# Mutating a nanobody against a bacterial thioesterase domain-containing protein

The starting design is a 112-residue nanobody (VHH) that sits against several helices and neighbouring loops of its target, a bacterial thioesterase domain-containing protein. All structures and binding effects here are computed, so experiments could show something different.

Target sequence: MGFRAPIRVCFGDIDNAGIVYYPRVMHYFHLAMEEFFGSELKIDYAEVIHRRKVSLPTVHLESDFRRRLAYGDRIDMEVTVRRIGRTSITWGYRGYRLREREELAVEGHNVTVCVNNDTFEKMEVPEWLRKTLLPYLREPLEK

Starting design: EVQLVESGGGLVQAGGSLRLSCVASGIDIRISMIAWYRQPPGNERDWVATITYKTIAYADSVKGRFTVSRDNAKNTLYLQMNSLEPEDTATYYCWDIYIFIWGQGTLVTVSS

Predicted starting complex, target first:
Amino acid sequence: MGFRAPIRVCFGDIDNAGIVYYPRVMHYFHLAMEEFFGSELKIDYAEVIHRRKVSLPTVHLESDFRRRLAYGDRIDMEVTVRRIGRTSITWGYRGYRLREREELAVEGHNVTVCVNNDTFEKMEVPEWLRKTLLPYLREPLEK
Amino acid sequence: EVQLVESGGGLVQAGGSLRLSCVASGIDIRISMIAWYRQPPGNERDWVATITYKTIAYADSVKGRFTVSRDNAKNTLYLQMNSLEPEDTATYYCWDIYIFIWGQGTLVTVSS
């Protein structure tokens, strides 16, 4: 069982029909990744950006919506590390909606690239980050 | 097309105030992680402040003098700069950290 970040669907996340507005899923993925750093890796994401001078902008995102999400829903967002490349990290996400039953509601992945926050140019995944993430590297679950 | 456009820069006397705007298009600032950076003439860019959906952080050099806010209806981020000092002279940029987009910058000059 991988790391799971708790997420609540907030009023600002929904459309006029009371259902989560689609682009908010990217936000949920980013929140889960930030929580993974802070809670699991014990490295505050602000420290990564401002003290370690590394940012992780997204260059590719895919998501599948399996069940609707409404205001007040609780989501356990499972975060995995699918691949650690030379300059990029692929993150996997599986969001489980928690009602009477836990049900997979959204899943996807994104690709982030490492950027040096002193030069603002693409860089190789720093050795400290590669070593930190390596224990969490898992191949994606195939459909 | 995703863009960030800064405005509101100009000349101001020391002790004065100025409000900068960062207008976003193609992204939703409510869920972005956006930072203000500044580049003094002939120097590297320095971090000023960062806003996320729930938190705001400031560099020590600007705490208590600068305030970040946003207007969700206008998709605009603001930097209210008070008690300006000559050392605050710089080109100010907003930067979307998640997708790595910079604005073109707005110049602030603080005269002594």

Numbering is sequential along each chain, with no antibody scheme. In the binder's CDR1, Ile31 rests on target Arg24 and His27, Met33 meets target Tyr45, and Arg30 lies near the like-charged target Arg24. In CDR2, Thr50 hydrogen-bonds to target His50, and Tyr53 lies against target His27 and Leu31.

In CDR3, Tyr98 touches target His30, hydrogen-bonds to target Glu34 and pairs its backbone with that of target Thr58. Binder Ile97 meets target Ile49, while binder Trp95 and Phe100 cover the loops around target Phe120, helped by the framework.

## Round 1: p.Tyr53Arg/p.Ile99Leu/p.Phe100Tyr

The predicted binding outlook for p.Tyr53Arg/p.Ile99Leu/p.Phe100Tyr is negative against the starting design. Beforehand, binder Tyr53 lies on target His27 and Leu31, binder Ile99 grazes target Met26 and Pro57, and binder Phe100 covers target Pro57, Val115 and Phe120. A new charge and a hydroxyl may suit these largely nonpolar contacts poorly, but the variant cannot be placed reliably and the effects cannot be separated.

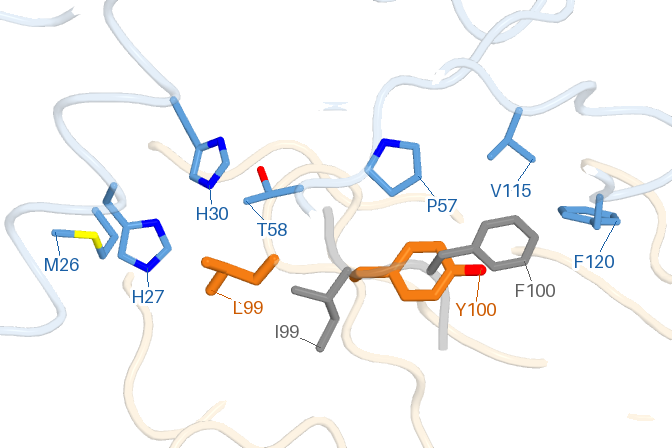
Binder mutations p.Phe100Tyr and p.Ile99Leu, with old side chains gray, new ones orange and target residues, including Met26, Pro57, Val115 and Phe120, blue. Throughout, dashed lines are the polar contacts of just the one model drawn; the discussion ignores those that don't recur across predictions.

## Round 2: p.Tyr53Phe/p.Ile99Thr

The p.Tyr53Phe/p.Ile99Thr variant is predicted to bind less tightly than the starting design. Binder position 53 keeps its ring but loses its hydroxyl, and position 99 becomes smaller and more polar beside target Met26 and Pro57. Either could be costly, and no dependable model of the complex settles which.

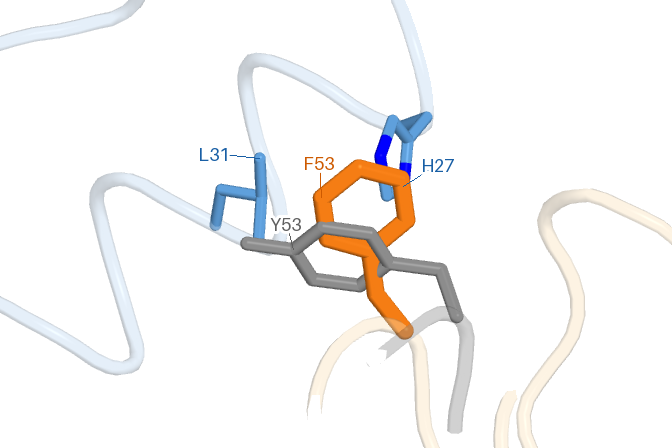
Binder p.Tyr53Phe, laid onto the earlier design's pose, with target His27 and Leu31.

## Round 3: p.Tyr98His

Relative to the starting design, p.Tyr98His makes the modelled interaction neither clearly stronger nor weaker, and it is not kept. Like tyrosine, histidine offers a flat ring and a hydrogen-bonding group, so it may serve similarly against target His30 and Glu34. Its actual placement is uncertain.

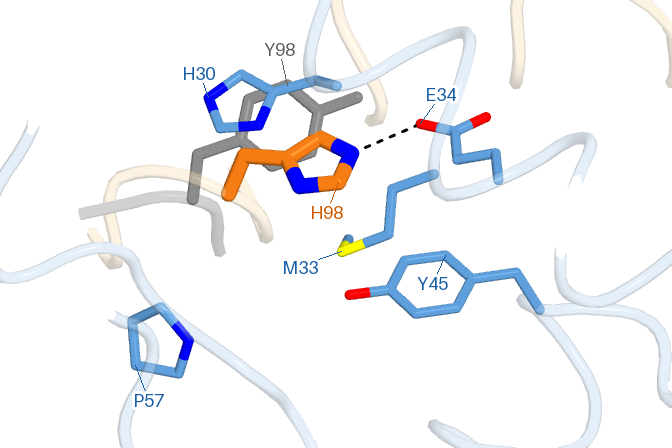
Binder p.Tyr98His among target His30, Glu34 and Tyr45.

## Round 4: p.Tyr53Ser/p.Phe100Tyr

For predicted binding, p.Tyr53Ser/p.Phe100Tyr is harmful. Serine removes the ring that lies on target His27 and Leu31, while tyrosine adds a hydroxyl to the ring facing target Pro57, Val115 and Phe120. Lost packing and an awkwardly buried polar group are both plausible, though the new contacts are unresolved.

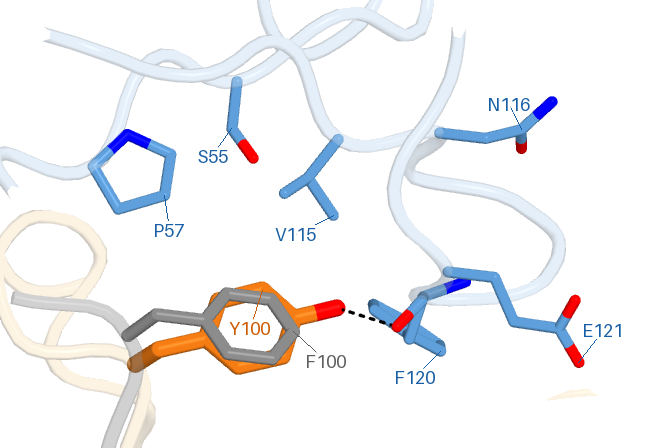
Binder p.Phe100Tyr with target Pro57, Val115 and Phe120.

## Round 5: p.Arg30Glu/p.Tyr98Leu

After p.Arg30Glu/p.Tyr98Leu, the computed affinity is lower than that of the starting design. Reversing the binder's charge near target Arg24 could relieve repulsion, but leucine cannot replace the side-chain hydrogen bond from binder Tyr98 to target Glu34. Without a trustworthy pose, neither mutation can be blamed alone.

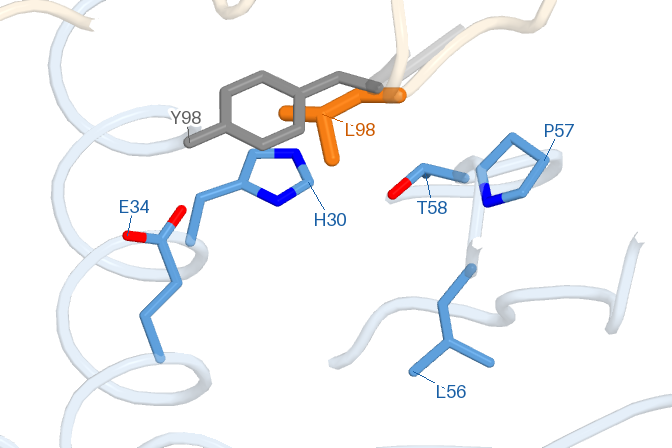
Binder p.Tyr98Leu, overlaid on the earlier design's pose, with target His30, Glu34 and Thr58.

## Round 6: p.Ile31Thr/p.Tyr98Arg

The modelled outlook for p.Ile31Thr/p.Tyr98Arg is negative, leaving the starting design as the best design so far. Threonine offers less nonpolar surface to target Arg24 and His27. Arginine could pair with target Glu34, but gives up the aromatic ring against target His30. These are inferences, since the variant's position is unclear.

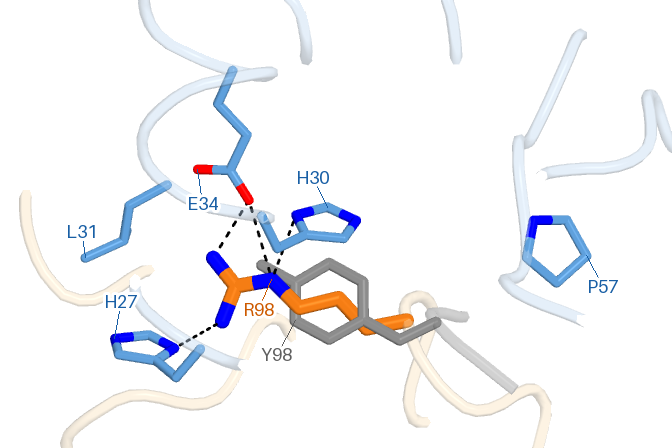
Binder p.Tyr98Arg near target His27, His30 and Glu34.

## Round 7: p.Asp28Val/p.Ile31Leu/p.Tyr98His

The p.Asp28Val/p.Ile31Leu/p.Tyr98His variant is predicted to bind far more tightly than the starting design and becomes the best design so far. Where binder Asp28 only brushes target Arg24, valine packs against target Arg24 and His27, and its backbone hydrogen-bonds to that histidine. Binder Leu31 keeps the contact with target His27 but not with Arg24. Binder His98 preserves the tyrosine's interactions and adds packing against target Tyr45.

Unmutated residues respond too. Binder Ile27 now meets target His27, and binder Arg30 exchanges its closeness to target Arg24 for a salt bridge with target Asp13 and contact with target Cys10. Binder Thr50 loses its hydrogen bond to target His50. Because p.Tyr98His alone is about neutral, a better-seated CDR1 is the likely explanation, although the mutations may depend on one another.

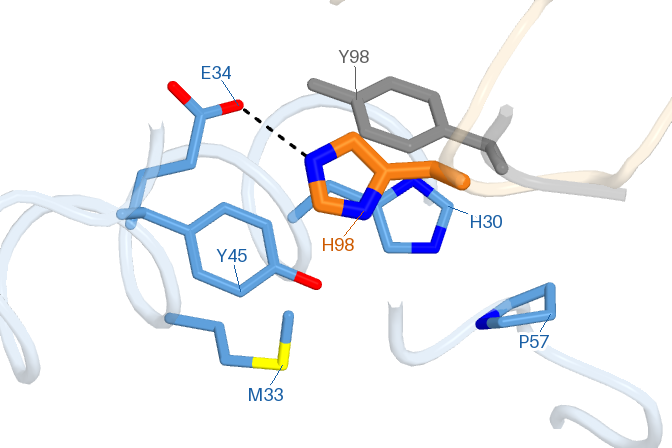
Binder p.Tyr98His with target His30, Glu34, Tyr45 and Pro57.

## Round 8: p.Tyr53Glu

Relative to the best design so far, p.Tyr53Glu makes the predicted interaction much weaker. Binder Tyr53 at this stage lies against target Leu31 and Glu34 and hydrogen-bonds to target Glu35. The variant has no reliable pose, but glutamate probably both sacrifices the ring's packing and repels these acidic neighbours.

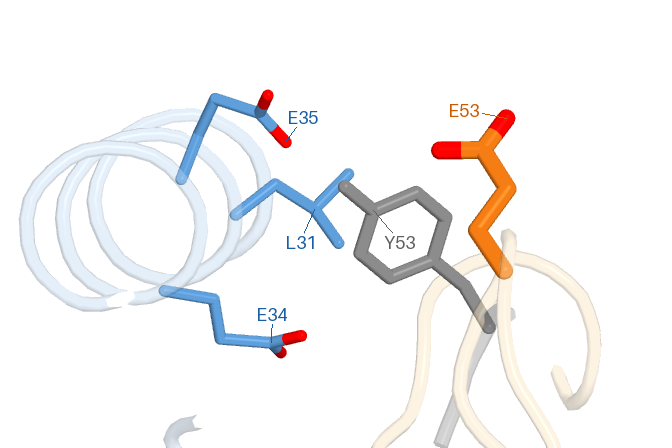
Binder p.Tyr53Glu beside target Leu31, Glu34 and Glu35.

## Round 9: p.Ser32Asp

For modelled binding, p.Ser32Asp is very harmful. Binder Ser32 makes only glancing contact with target His27, and the aspartate cannot be located with confidence, so the contacts do not explain the loss. A larger, charged side chain may be hard to accommodate here.

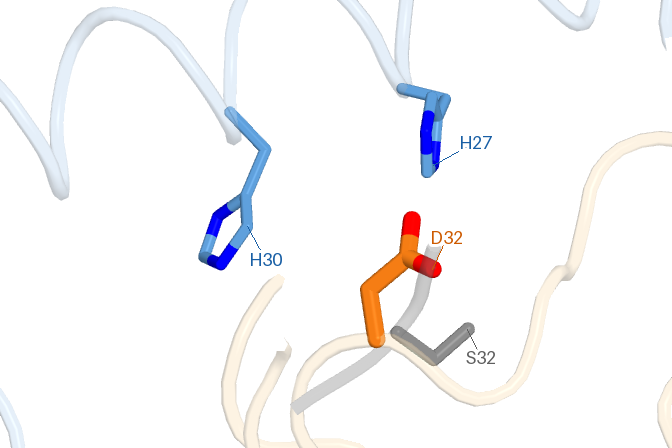
Binder p.Ser32Asp near target His27 and His30.

## Round 10: p.Ala57Gly/p.Ile97Arg/p.Phe100Tyr

After p.Ala57Gly/p.Ile97Arg/p.Phe100Tyr, the expected affinity is far lower, and the round 7 design stays. In that design, binder Ala57 hardly reaches target His50, binder Ile97 rests on target Ile49, and binder Phe100 on target Pro57. Forcing arginine into a hydrophobic contact is a reasonable suspect, but it is not tested alone and the new geometry is unknown.

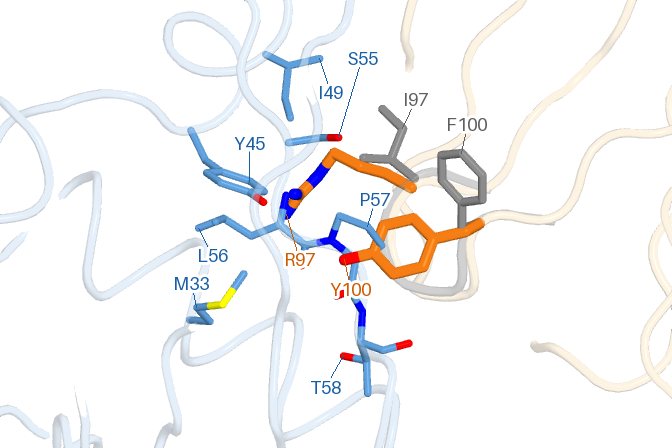
Binder p.Phe100Tyr and p.Ile97Arg, laid onto the earlier design's pose, with target Tyr45, Ile49 and Pro57.

## Round 11: p.Ile99Phe

The predicted binding outlook for p.Ile99Phe is positive, and the mutation is carried forward. Binder Ile99 contacts target Met26, whereas phenylalanine reaches target His30 as well. The larger ring probably fills this space better, since both methionine and histidine pair well with aromatic surfaces. Elsewhere, binder Trp47 and Thr50 gain hydrogen bonds to target His50, which may contribute.

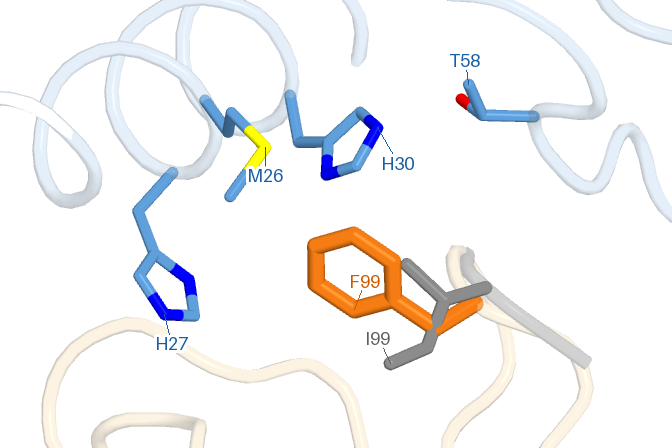
Binder p.Ile99Phe with target Met26, His27, His30 and Thr58.

## Round 12: p.Leu31Thr/p.Tyr53Phe/p.Phe100Leu

The p.Leu31Thr/p.Tyr53Phe/p.Phe100Leu variant is computed to bind far less tightly than the best design so far. It shrinks the side chain against target His27, strips the hydroxyl from the ring on target Leu31, and removes the ring covering target Pro57 and Val115. Several losses may add up, though no firm structure shows this.

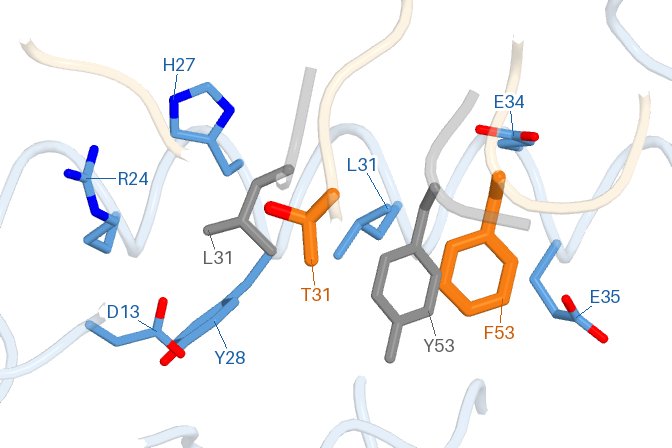
Binder p.Leu31Thr and p.Tyr53Phe with target Arg24, His27, Leu31 and Glu35.

## Round 13: p.Ile29Val/p.Ile97Val

Relative to the best design so far, p.Ile29Val/p.Ile97Val makes the predicted interaction stronger, and both mutations are kept. Binder position 29 has no consistent target contact before or after, and binder Val97 touches target Ile49 just as isoleucine does, so direct contacts do not explain the gain.

Elsewhere, binder Met33 gains packing against target Glu34 and binder Tyr37 gains a hydrogen bond to target Asn117, while binder Val28 stops packing against target His27. The smaller side chains may let the nanobody settle differently, but neither can take the credit alone.

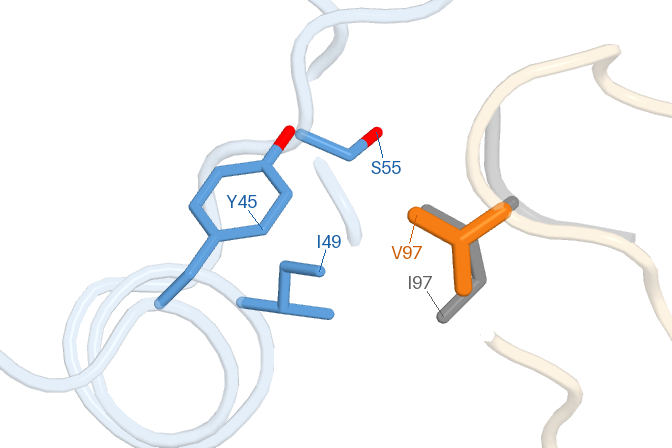
Binder p.Ile97Val with target Tyr45, Ile49 and Ser55.

## Round 14: p.Val28Tyr/p.Lys54Val/p.Val97Asp

For computed binding, p.Val28Tyr/p.Lys54Val/p.Val97Asp is strongly harmful. Tyrosine adds bulk where binder Val28 meets target Arg24, losing binder Lys54 removes a salt bridge with target Glu35, and aspartate puts a charge where binder Val97 meets target Ile49. Any of these could matter, and the variant's pose is too uncertain to tell them apart.

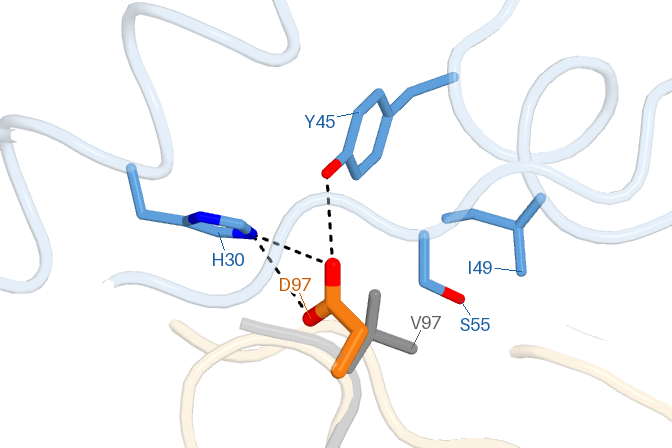
Binder p.Val97Asp near target His30, Tyr45 and Ile49.

## Round 15: p.Ile27Leu/p.Tyr53Asp/p.Phe99Met

After p.Ile27Leu/p.Tyr53Asp/p.Phe99Met, the predicted affinity is far below that of the best design so far. Leucine changes the branching next to target His27, and methionine gives up the ring against target Met26 and His30. Aspartate replaces the ring on target Leu31 and may face the repulsion proposed in round 8, but no convincing pose confirms it.

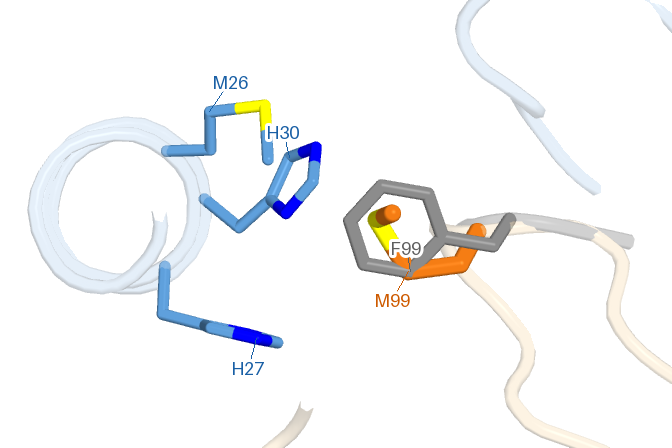
Binder p.Phe99Met with target Met26, His27 and His30.

## The final design

The overall best is the round 13 design, p.Asp28Val/p.Ile29Val/p.Ile31Leu/p.Ile97Val/p.Tyr98His/p.Ile99Phe. It is predicted to bind far better than the start, and its interface is modelled with confidence.

Final sequence: EVQLVESGGGLVQAGGSLRLSCVASGIVVRLSMIAWYRQPPGNERDWVATITYKTIAYADSVKGRFTVSRDNAKNTLYLQMNSLEPEDTATYYCWDVHFFIWGQGTLVTVSS

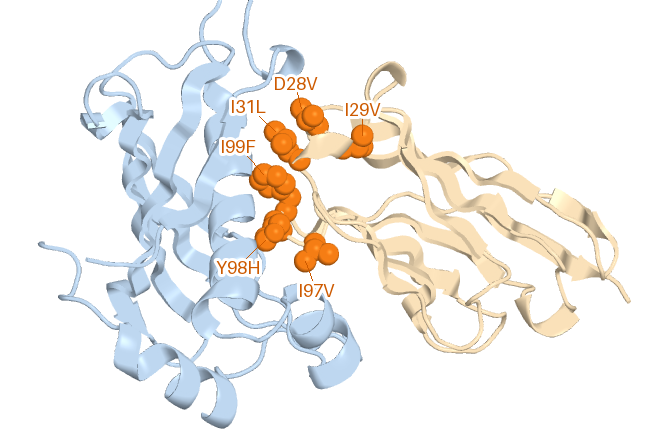
The whole final complex, with the target pale blue, the binder pale orange and side chains that differ from the start as orange spheres.

## What this target wants from a binder

In CDR1, the predictions favor aliphatic side chains at binder positions 27, 28 and 31 around target Arg24 and His27, with binder Arg30 reaching target Asp13. In CDR2, they favor binder Tyr53 on target Leu31 and a positive charge at binder position 54 opposite target Glu35. Binder Trp47 and Thr50 supply hydrogen bonds to target His50.

In CDR3, they favor a compact hydrophobic residue at position 97 against target Ile49. Position 98 suits a hydrogen-bonding ring, histidine or tyrosine, that reaches target Glu34 while its backbone pairs with target Thr58. Phenylalanine is preferred at position 99 against target Met26 and His30, and the binder's aromatic Tyr37, Trp95, Phe100 and Trp102 surround target Phe120.

The predictions argue most directly against glutamate at binder position 53 and aspartate at 32. Charge at 97 and replacement of binder Phe100 also look best avoided, although that evidence comes only from combined mutations.